User: An exposed phenylalanine sits on a helix of toxin ParE1/3/4 from Alphaproteobacteria. How does this antibody Fv meet the surface around it?

Target: MKLRYSRGALADLEEIFSYIARDNPRAAARLVERIERVSSLIADQPYIGMVTRNARVRRFPIGNYLIVYEIDVDEVIIQYVRHGARRRPWEGER

Starting Fv: VH: EVQLVESGGGLVQPGGSLRLSCAASGFKYIFHYDHWVRQAPGKGLEWVASIIPIFGRTSYADSVKGRFTISADTSKNTAYLQMNSLRAEDTAVYYCAREPFSGNIYWGQGTLVTVSS VL: DIQMTQSPSSLSASVGDRVTITCRASQSIDNYLAWYQQKPGKAPKLLIYSASSLASGVPSRFSGSRSGTDFTLTISSLQPEDFATYYCQQDYSFSFTFGQGTKVEIK

The two are predicted to dock like this:
Amino acid sequence: MKLRYSRGALADLEEIFSYIARDNPRAAARLVERIERVSSLIADQPYIGMVTRNARVRRFPIGNYLIVYEIDVDEVIIQYVRHGARRRPWEGER
Amino acid sequence: EVQLVESGGGLVQPGGSLRLSCAASGFKYIFHYDHWVRQAPGKGLEWVASIIPIFGRTSYADSVKGRFTISADTSKNTAYLQMNSLRAEDTAVYYCAREPFSGNIYWGQGTLVTVSS
Amino acid sequence: DIQMTQSPSSLSASVGDRVTITCRASQSIDNYLAWYQQKPGKAPKLLIYSASSLASGVPSRFSGSRSGTDFTLTISSLQPEDFATYYCQQDYSFSFTFGQGTKVEIK
Repeated sequence: MKLRYSRGALADLEEIFSYIARDNPRAAARLVERIERVSSLIADQPYIGMVTRNARVRRFPIGNYLIVYEIDVDEVIIQYVRHGARRRPWEGER
Repeated sequence: EVQLVESGGGLVQPGGSLRLSCAASGFKYIFHYDHWVRQAPGKGLEWVASIIPIFGRTSYADSVKGRFTISADTSKNTAYLQMNSLRAEDTAVYYCAREPFSGNIYWGQGTLVTVSS
Repeated sequence: DIQMTQSPSSLSASVGDRVTITCRASQSIDNYLAWYQQKPGKAPKLLIYSASSLASGVPSRFSGSRSGTDFTLTISSLQPEDFATYYCQQDYSFSFTFGQGTKVEIK
């Protein structure tokens, strides 16, 4: 399937990159590249992730992060990339 | 195959402006750096500026800060260097380079900028 | 910005010689150092990344090493095609600075 990143997913990846890059820019780049590789795998095998209450939305863990993605017609949309232990129901409160 | 093609070099008077372009083809990574590196005649390599296009994150050498602006258009797979307030010491061959977050770096063949009265 | 001090500025050597070029960082950069080769009129070519890892397609006579903030490029047996200028570059910070270069001349 075609792979796309939402604006929210790109913002999440920028935040993750910037946090790690304060101390180690190359480690930040390696993590983002690993997330990109896994996202490509998800696009090849869209139903590999854990189901959610939304039939079109699935989750896939990678290290301490959780890729939340949507399966739409001919594409996989990466919606969020979040730290797995710190997700909040309403997302976006500080 | 990955190709980088620079354009926009030429002769300009001191205080003038030029915009360099670096068009990439065959490059498939969305997470990458674009760099501009210059080399004055008979001199060494000097890093000028870098951008991570998808994040819009930029960095500049002190020698060009405030005068040069790096940008990118991801839809055109192209990076730009806007050079303002040009000085004689900016005379150089300007190379673009592109590297994915993991993998090989790719280089263009360079474009000459000459700043002279 | 992190300064990279490279030495010598030039050297002459014969085919078959072992050549050593050094580069010192003004602060700790871990192993985030690259070595480039440049021939006249050409773009730089990556030889070594991460201080000691050989780039794809680069002959095994090239090697890199680190001791603290000192980095070394070694050519174990110099070949005629190795006459060039060599640059180190730090890629620890988002300001990718180069050393001054070392010109290697073949007798």

Expert: Every structure and binding effect here is a model's prediction, with no experiment behind it. Numbering is sequential along each chain; H: and L: mark the binder's heavy and light chains, and target residues have no prefix.

That phenylalanine, Phe17, meets H:Ile52, H:Phe55, H:Arg57 and H:Phe101. Nearby, H:Phe31 lies against Tyr5, Leu10, Leu13, Val32 and Glu36, while H:Glu99 and L:Asp91 form salt bridges with Arg26.

User: With H:Ser102Gly, would the complex be more or less stable?

Expert: More stable, by prediction. This CDR-H3 serine rests against Glu33, which glycine only grazes. Removing the side chain may ease crowding or let the loop bend more comfortably. The mutant becomes the reference, the design that further mutations build on and are compared with.

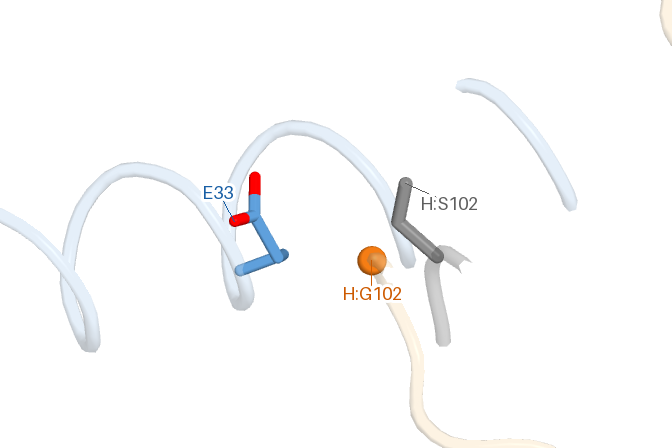
H:Ser102Gly beside Glu33, with the old side chain gray, the new residue orange and the target blue. These views use one predicted model apiece and draw its polar contacts as dashes; a bond that most other predictions lack is treated as absent in the text.

User: Would swapping the reference for the H:Ile30Leu mutant improve our hit?

Expert: No, it is a predicted setback, so the reference stays. Both side chains contact Tyr5 from CDR-H1, while elsewhere L:Tyr32 loses its packing against Arg30. Altered branching may shift the fit, though the local contacts don't explain the loss.

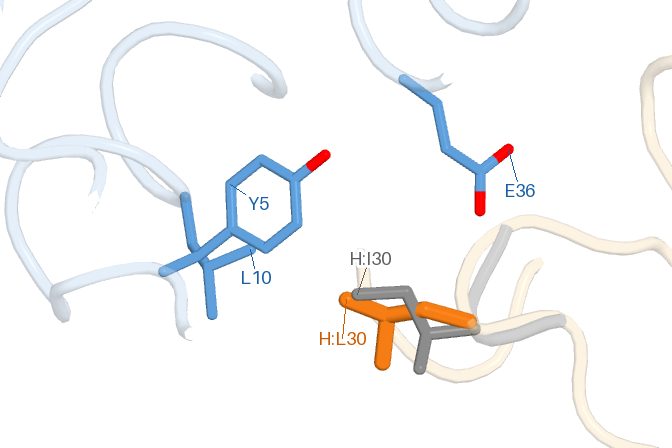
H:Ile30Leu with Tyr5, Leu10 and Glu36.

User: Tell me plainly whether H:Phe55Thr/H:Phe101Glu/L:Ser50Arg helps or harms binding.

Expert: It harms predicted binding severely, and the mutant cannot be placed reliably on the target. In the reference, H:Phe55 covers Leu13, Glu14 and Phe17, H:Phe101 covers Phe17, Ala29, Val32 and Glu33, and L:Ser50 brushes Arg30. Losing both rings probably strips away nonpolar packing, but no mutation can be blamed individually.

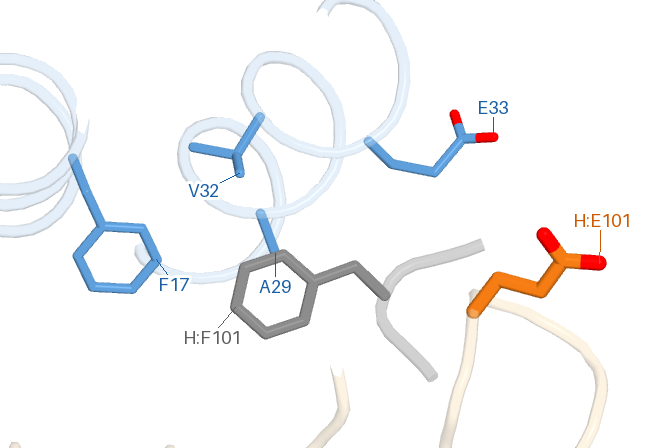
H:Phe101Glu laid onto the reference pose, with Phe17, Ala29, Val32 and Glu33.

User: Is H:Phe31His tolerated without loss of affinity?

Expert: No, computed affinity falls sharply. Phenylalanine fills the largely hydrophobic patch around Leu10, Leu13 and Val32, and the smaller, more polar histidine probably suits it poorly. No dependable arrangement emerges, so its new contacts are unknown.

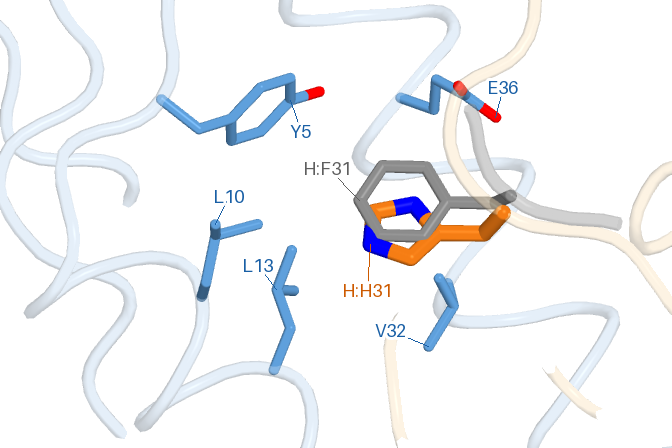
H:Phe31His among Tyr5, Leu10, Leu13, Val32 and Glu36.

User: If H:Tyr33Pro/H:Ile52Arg/L:Tyr92Trp went in, would the complex gain or lose stability?

Expert: It is expected to lose a great deal. In the reference, H:Tyr33 leans on Arg26 and Ala29, H:Ile52 touches Phe17, and L:Tyr92 hydrogen-bonds to the Asp23 backbone. The mutant's placement is uncertain. Proline could distort CDR-H1 and arginine could spoil a nonpolar contact, but their effects aren't separated.

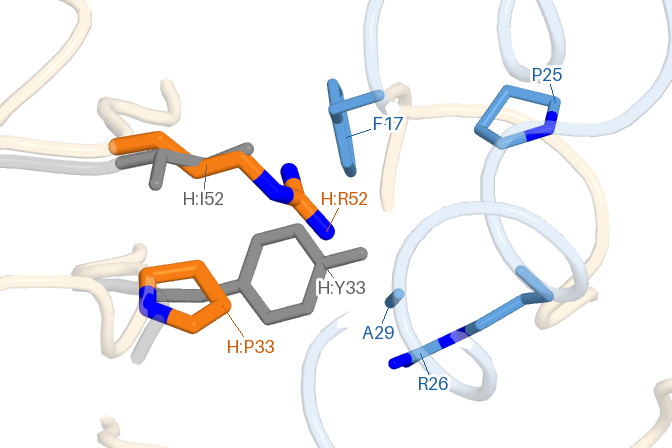
H:Tyr33Pro/H:Ile52Arg overlaid on the reference pose, with Phe17, Pro25, Arg26 and Ala29.

User: Would H:Gly102Tyr give us a better hit than the reference?

Expert: No, the model ranks it lower, and glycine stays. Tyrosine presses against Arg30 and Glu33, where glycine hardly reaches Glu33, but L:Tyr32 no longer packs against Arg30. Together with the serine result, this suggests that extra bulk here costs more than its contacts return.

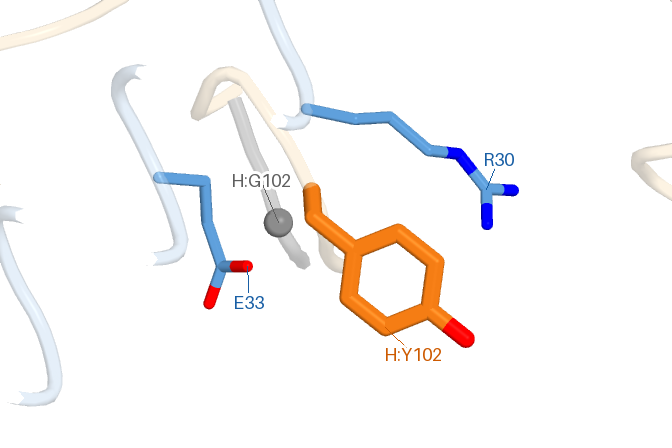
H:Gly102Tyr beside Arg30 and Glu33.

User: Does H:Tyr29His/H:Ile52Phe/L:Tyr92Asn help or harm?

Expert: It does heavy harm in the prediction, leaving no trustworthy bound structure. The original residues supply a glancing touch on Glu36, packing against Phe17 and a hydrogen bond to the Asp23 backbone, respectively. Phenylalanine might crowd Phe17, or asparagine might fall short of Asp23, but the cause is unresolved.

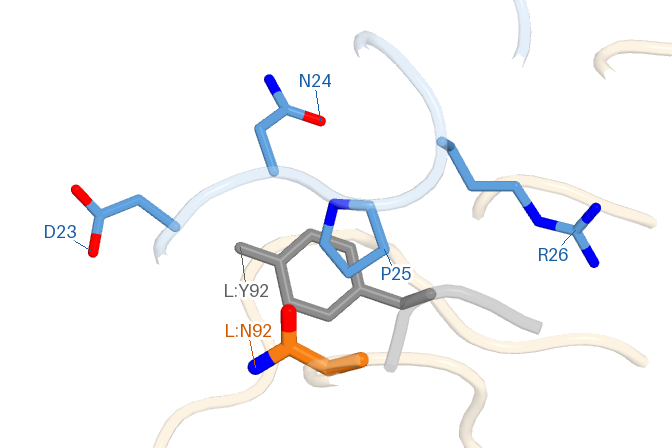
L:Tyr92Asn with Asp23, Asn24, Pro25 and Arg26.

User: Can the binder take H:Tyr29Arg without losing affinity?

Expert: Yes, and predicted affinity even improves. Tyrosine scarcely reaches Glu36, whereas arginine lies along it and forms a salt bridge. A long, positive side chain seems well matched to this acid at the rim of the hydrophobic patch. This mutant is the new reference.

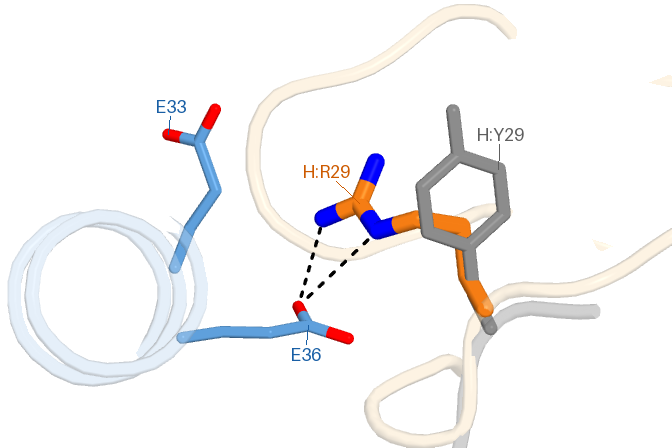
H:Tyr29Arg with Glu33 and Glu36.

User: Would H:Ile30Leu/H:Ile54Val/H:Asn104Glu make the complex more or less stable?

Expert: More stable, as modelled, and all three mutations join the reference. H:Leu30 keeps the Tyr5 contact and adds a backbone hydrogen bond to Glu36. H:Val54 meets Leu10 as isoleucine does, and neither residue at H:104 has a lasting target contact. H:Ile30Leu alone is unfavorable in the earlier background, so either its effect depends on context or the other mutations outweigh it.

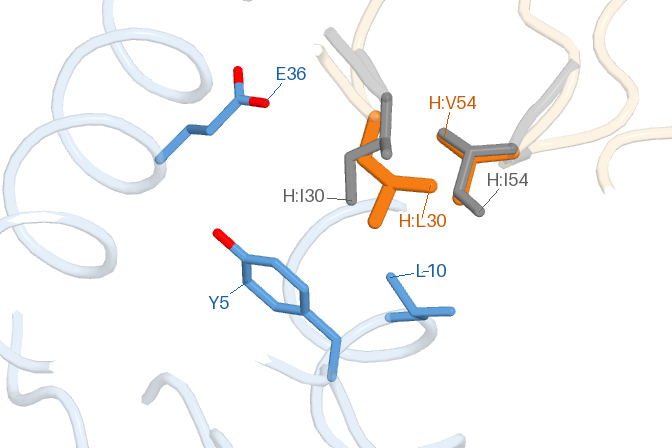
H:Ile30Leu/H:Ile54Val with Tyr5, Leu10 and Glu36.

User: Would moving to the H:Phe101Tyr mutant be an improvement?

Expert: No, it is a large computed setback. Both rings sit against Phe17, Ala29, Val32 and Glu33, so the contacts alone don't explain it. The added hydroxyl may be buried without a partner, or may not fit this part of the interface.

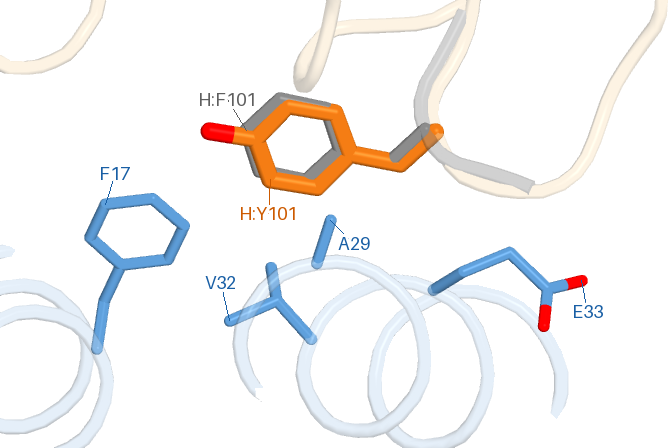
H:Phe101Tyr among Phe17, Ala29, Val32 and Glu33.

User: Plainly, does H:Phe31Tyr/H:Phe55Trp/L:Asp91Gln help or harm binding?

Expert: It harms modelled binding. H:Tyr31 keeps most of phenylalanine's neighbors but loses Leu10, as does H:Val54. H:Trp55 retains the old packing, reaches Val32 and hydrogen-bonds to the Leu10 backbone, while H:Arg57 gains a hydrogen bond to Ser18. L:Gln91 still lies against Arg26, but trades the salt bridge for a hydrogen bond. The lost packing and charge pairing may together outweigh the gains.

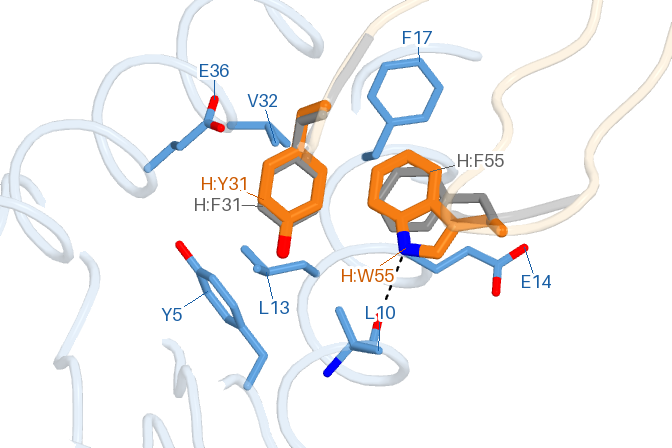
H:Phe31Tyr/H:Phe55Trp with Tyr5, Leu10, Leu13, Glu14, Phe17, Val32 and Glu36.

User: Is L:Tyr92Gln tolerated?

Expert: Yes, with expected affinity about unchanged, and the reference keeps tyrosine. In this background the CDR-L3 tyrosine only skims Asp23 and Pro25. Glutamine makes no persistent contact, and the bond from H:Arg57 to Ser18 appears again. The ring seems to contribute little here.

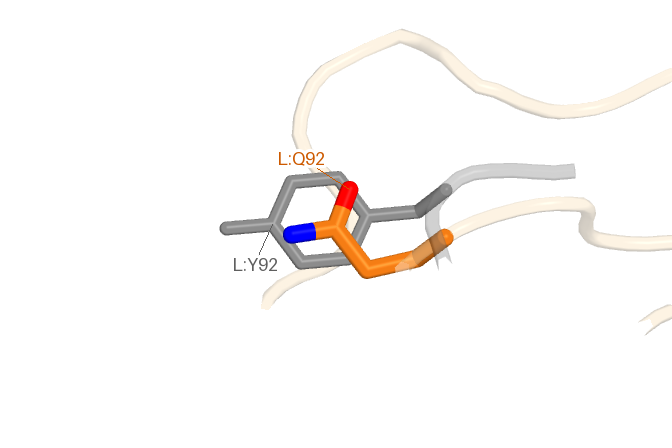
L:Tyr92Gln, with the old binder laid onto the new pose and no target residue near enough to draw.

User: With H:Phe31Asn in the binder, is the complex more or less stable?

Expert: Far less stable, the model predicts. Asparagine keeps Val32 and hydrogen-bonds to Glu36 through both backbone and side chain, but gives up Tyr5, Leu10 and Leu13. Polar bonds at the rim apparently cannot replace a ring covering the hydrophobic floor.

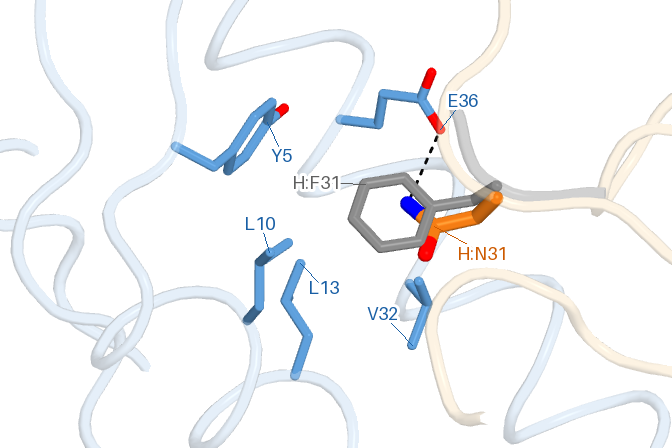
H:Phe31Asn among Tyr5, Leu10, Leu13, Val32 and Glu36.

User: Would the H:Leu30Asn mutant improve on the reference?

Expert: No, it is predicted to be a step back. The backbone bond to Glu36 survives and H:Arg57 picks up Ser18, but the Tyr5 contact disappears. Leucine probably offers that aromatic ring a better surface than a polar amide does.

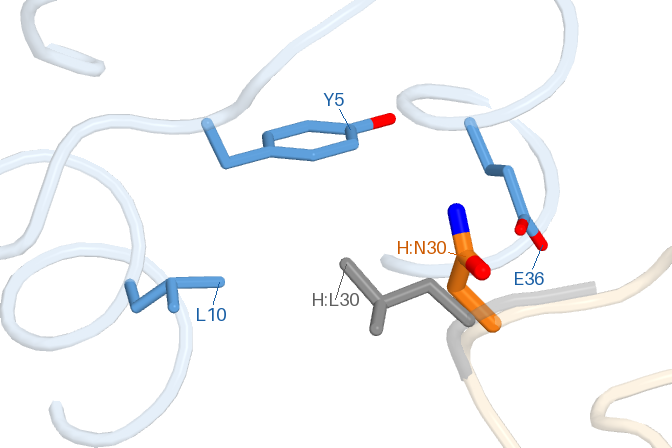
H:Leu30Asn with Tyr5, Leu10 and Glu36.

User: On the present reference, does H:Phe31His help or harm?

Expert: It greatly harms predicted binding, as it does in the earlier background. Here histidine touches Val32 and hydrogen-bonds to Glu36, but loses Tyr5, Leu10 and Leu13. The resemblance to asparagine supports the idea that this position needs nonpolar coverage.

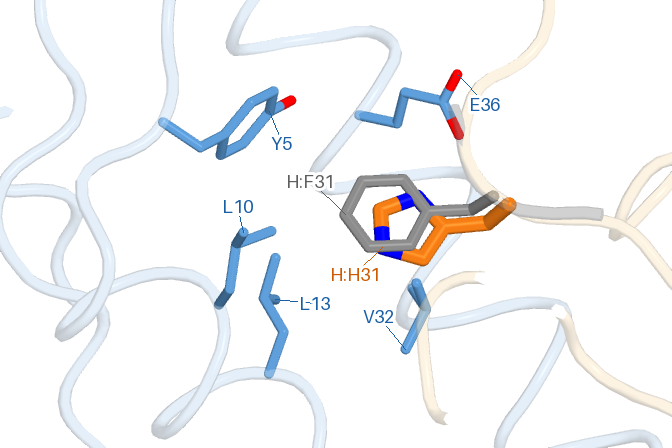
H:Phe31His with Tyr5, Leu10, Leu13, Val32 and Glu36.

User: Which design comes out best overall?

Expert: The reference carrying H:Tyr29Arg/H:Ile30Leu/H:Ile54Val/H:Ser102Gly/H:Asn104Glu. It is predicted to be far better than the start, and its interface is modelled with confidence.

Final Fv: VH: EVQLVESGGGLVQPGGSLRLSCAASGFKRLFHYDHWVRQAPGKGLEWVASIIPVFGRTSYADSVKGRFTISADTSKNTAYLQMNSLRAEDTAVYYCAREPFGGEIYWGQGTLVTVSS VL: DIQMTQSPSSLSASVGDRVTITCRASQSIDNYLAWYQQKPGKAPKLLIYSASSLASGVPSRFSGSRSGTDFTLTISSLQPEDFATYYCQQDYSFSFTFGQGTKVEIK

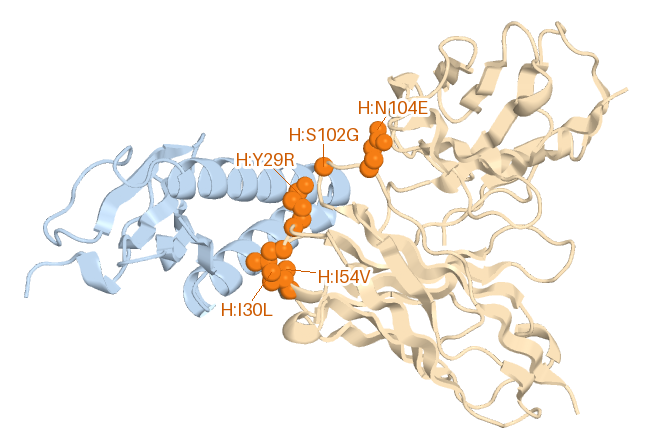
The whole final complex, with the target pale blue, the binder pale orange and side chains that differ from the start as orange spheres.

User: What does this target want from a binder?

Expert: The predictions favor close nonpolar packing on its helices, with matching charges around the edge. The clearest preferences are phenylalanine at H:31, over Tyr5, Leu10, Leu13 and Val32, and phenylalanine at H:101, against Phe17, Ala29 and Val32. H:Ile52, H:Phe55 and H:Arg57 also surround Phe17, and H:Val54 meets Leu10, though no single mutation isolates their roles.

At the edge, the model prefers arginine at H:29 for Glu36, a nonpolar side chain at H:30 for Tyr5, and glycine at H:102. The best design also keeps L:Tyr32 against Asn24 and Arg26, and L:Asp91 paired with Arg26, while L:92 can accept glutamine.

The predictions argue against histidine or asparagine at H:31, a hydroxyl on the H:101 ring and bulk at H:102. They also discourage trading hydrophobic coverage for extra hydrogen bonds.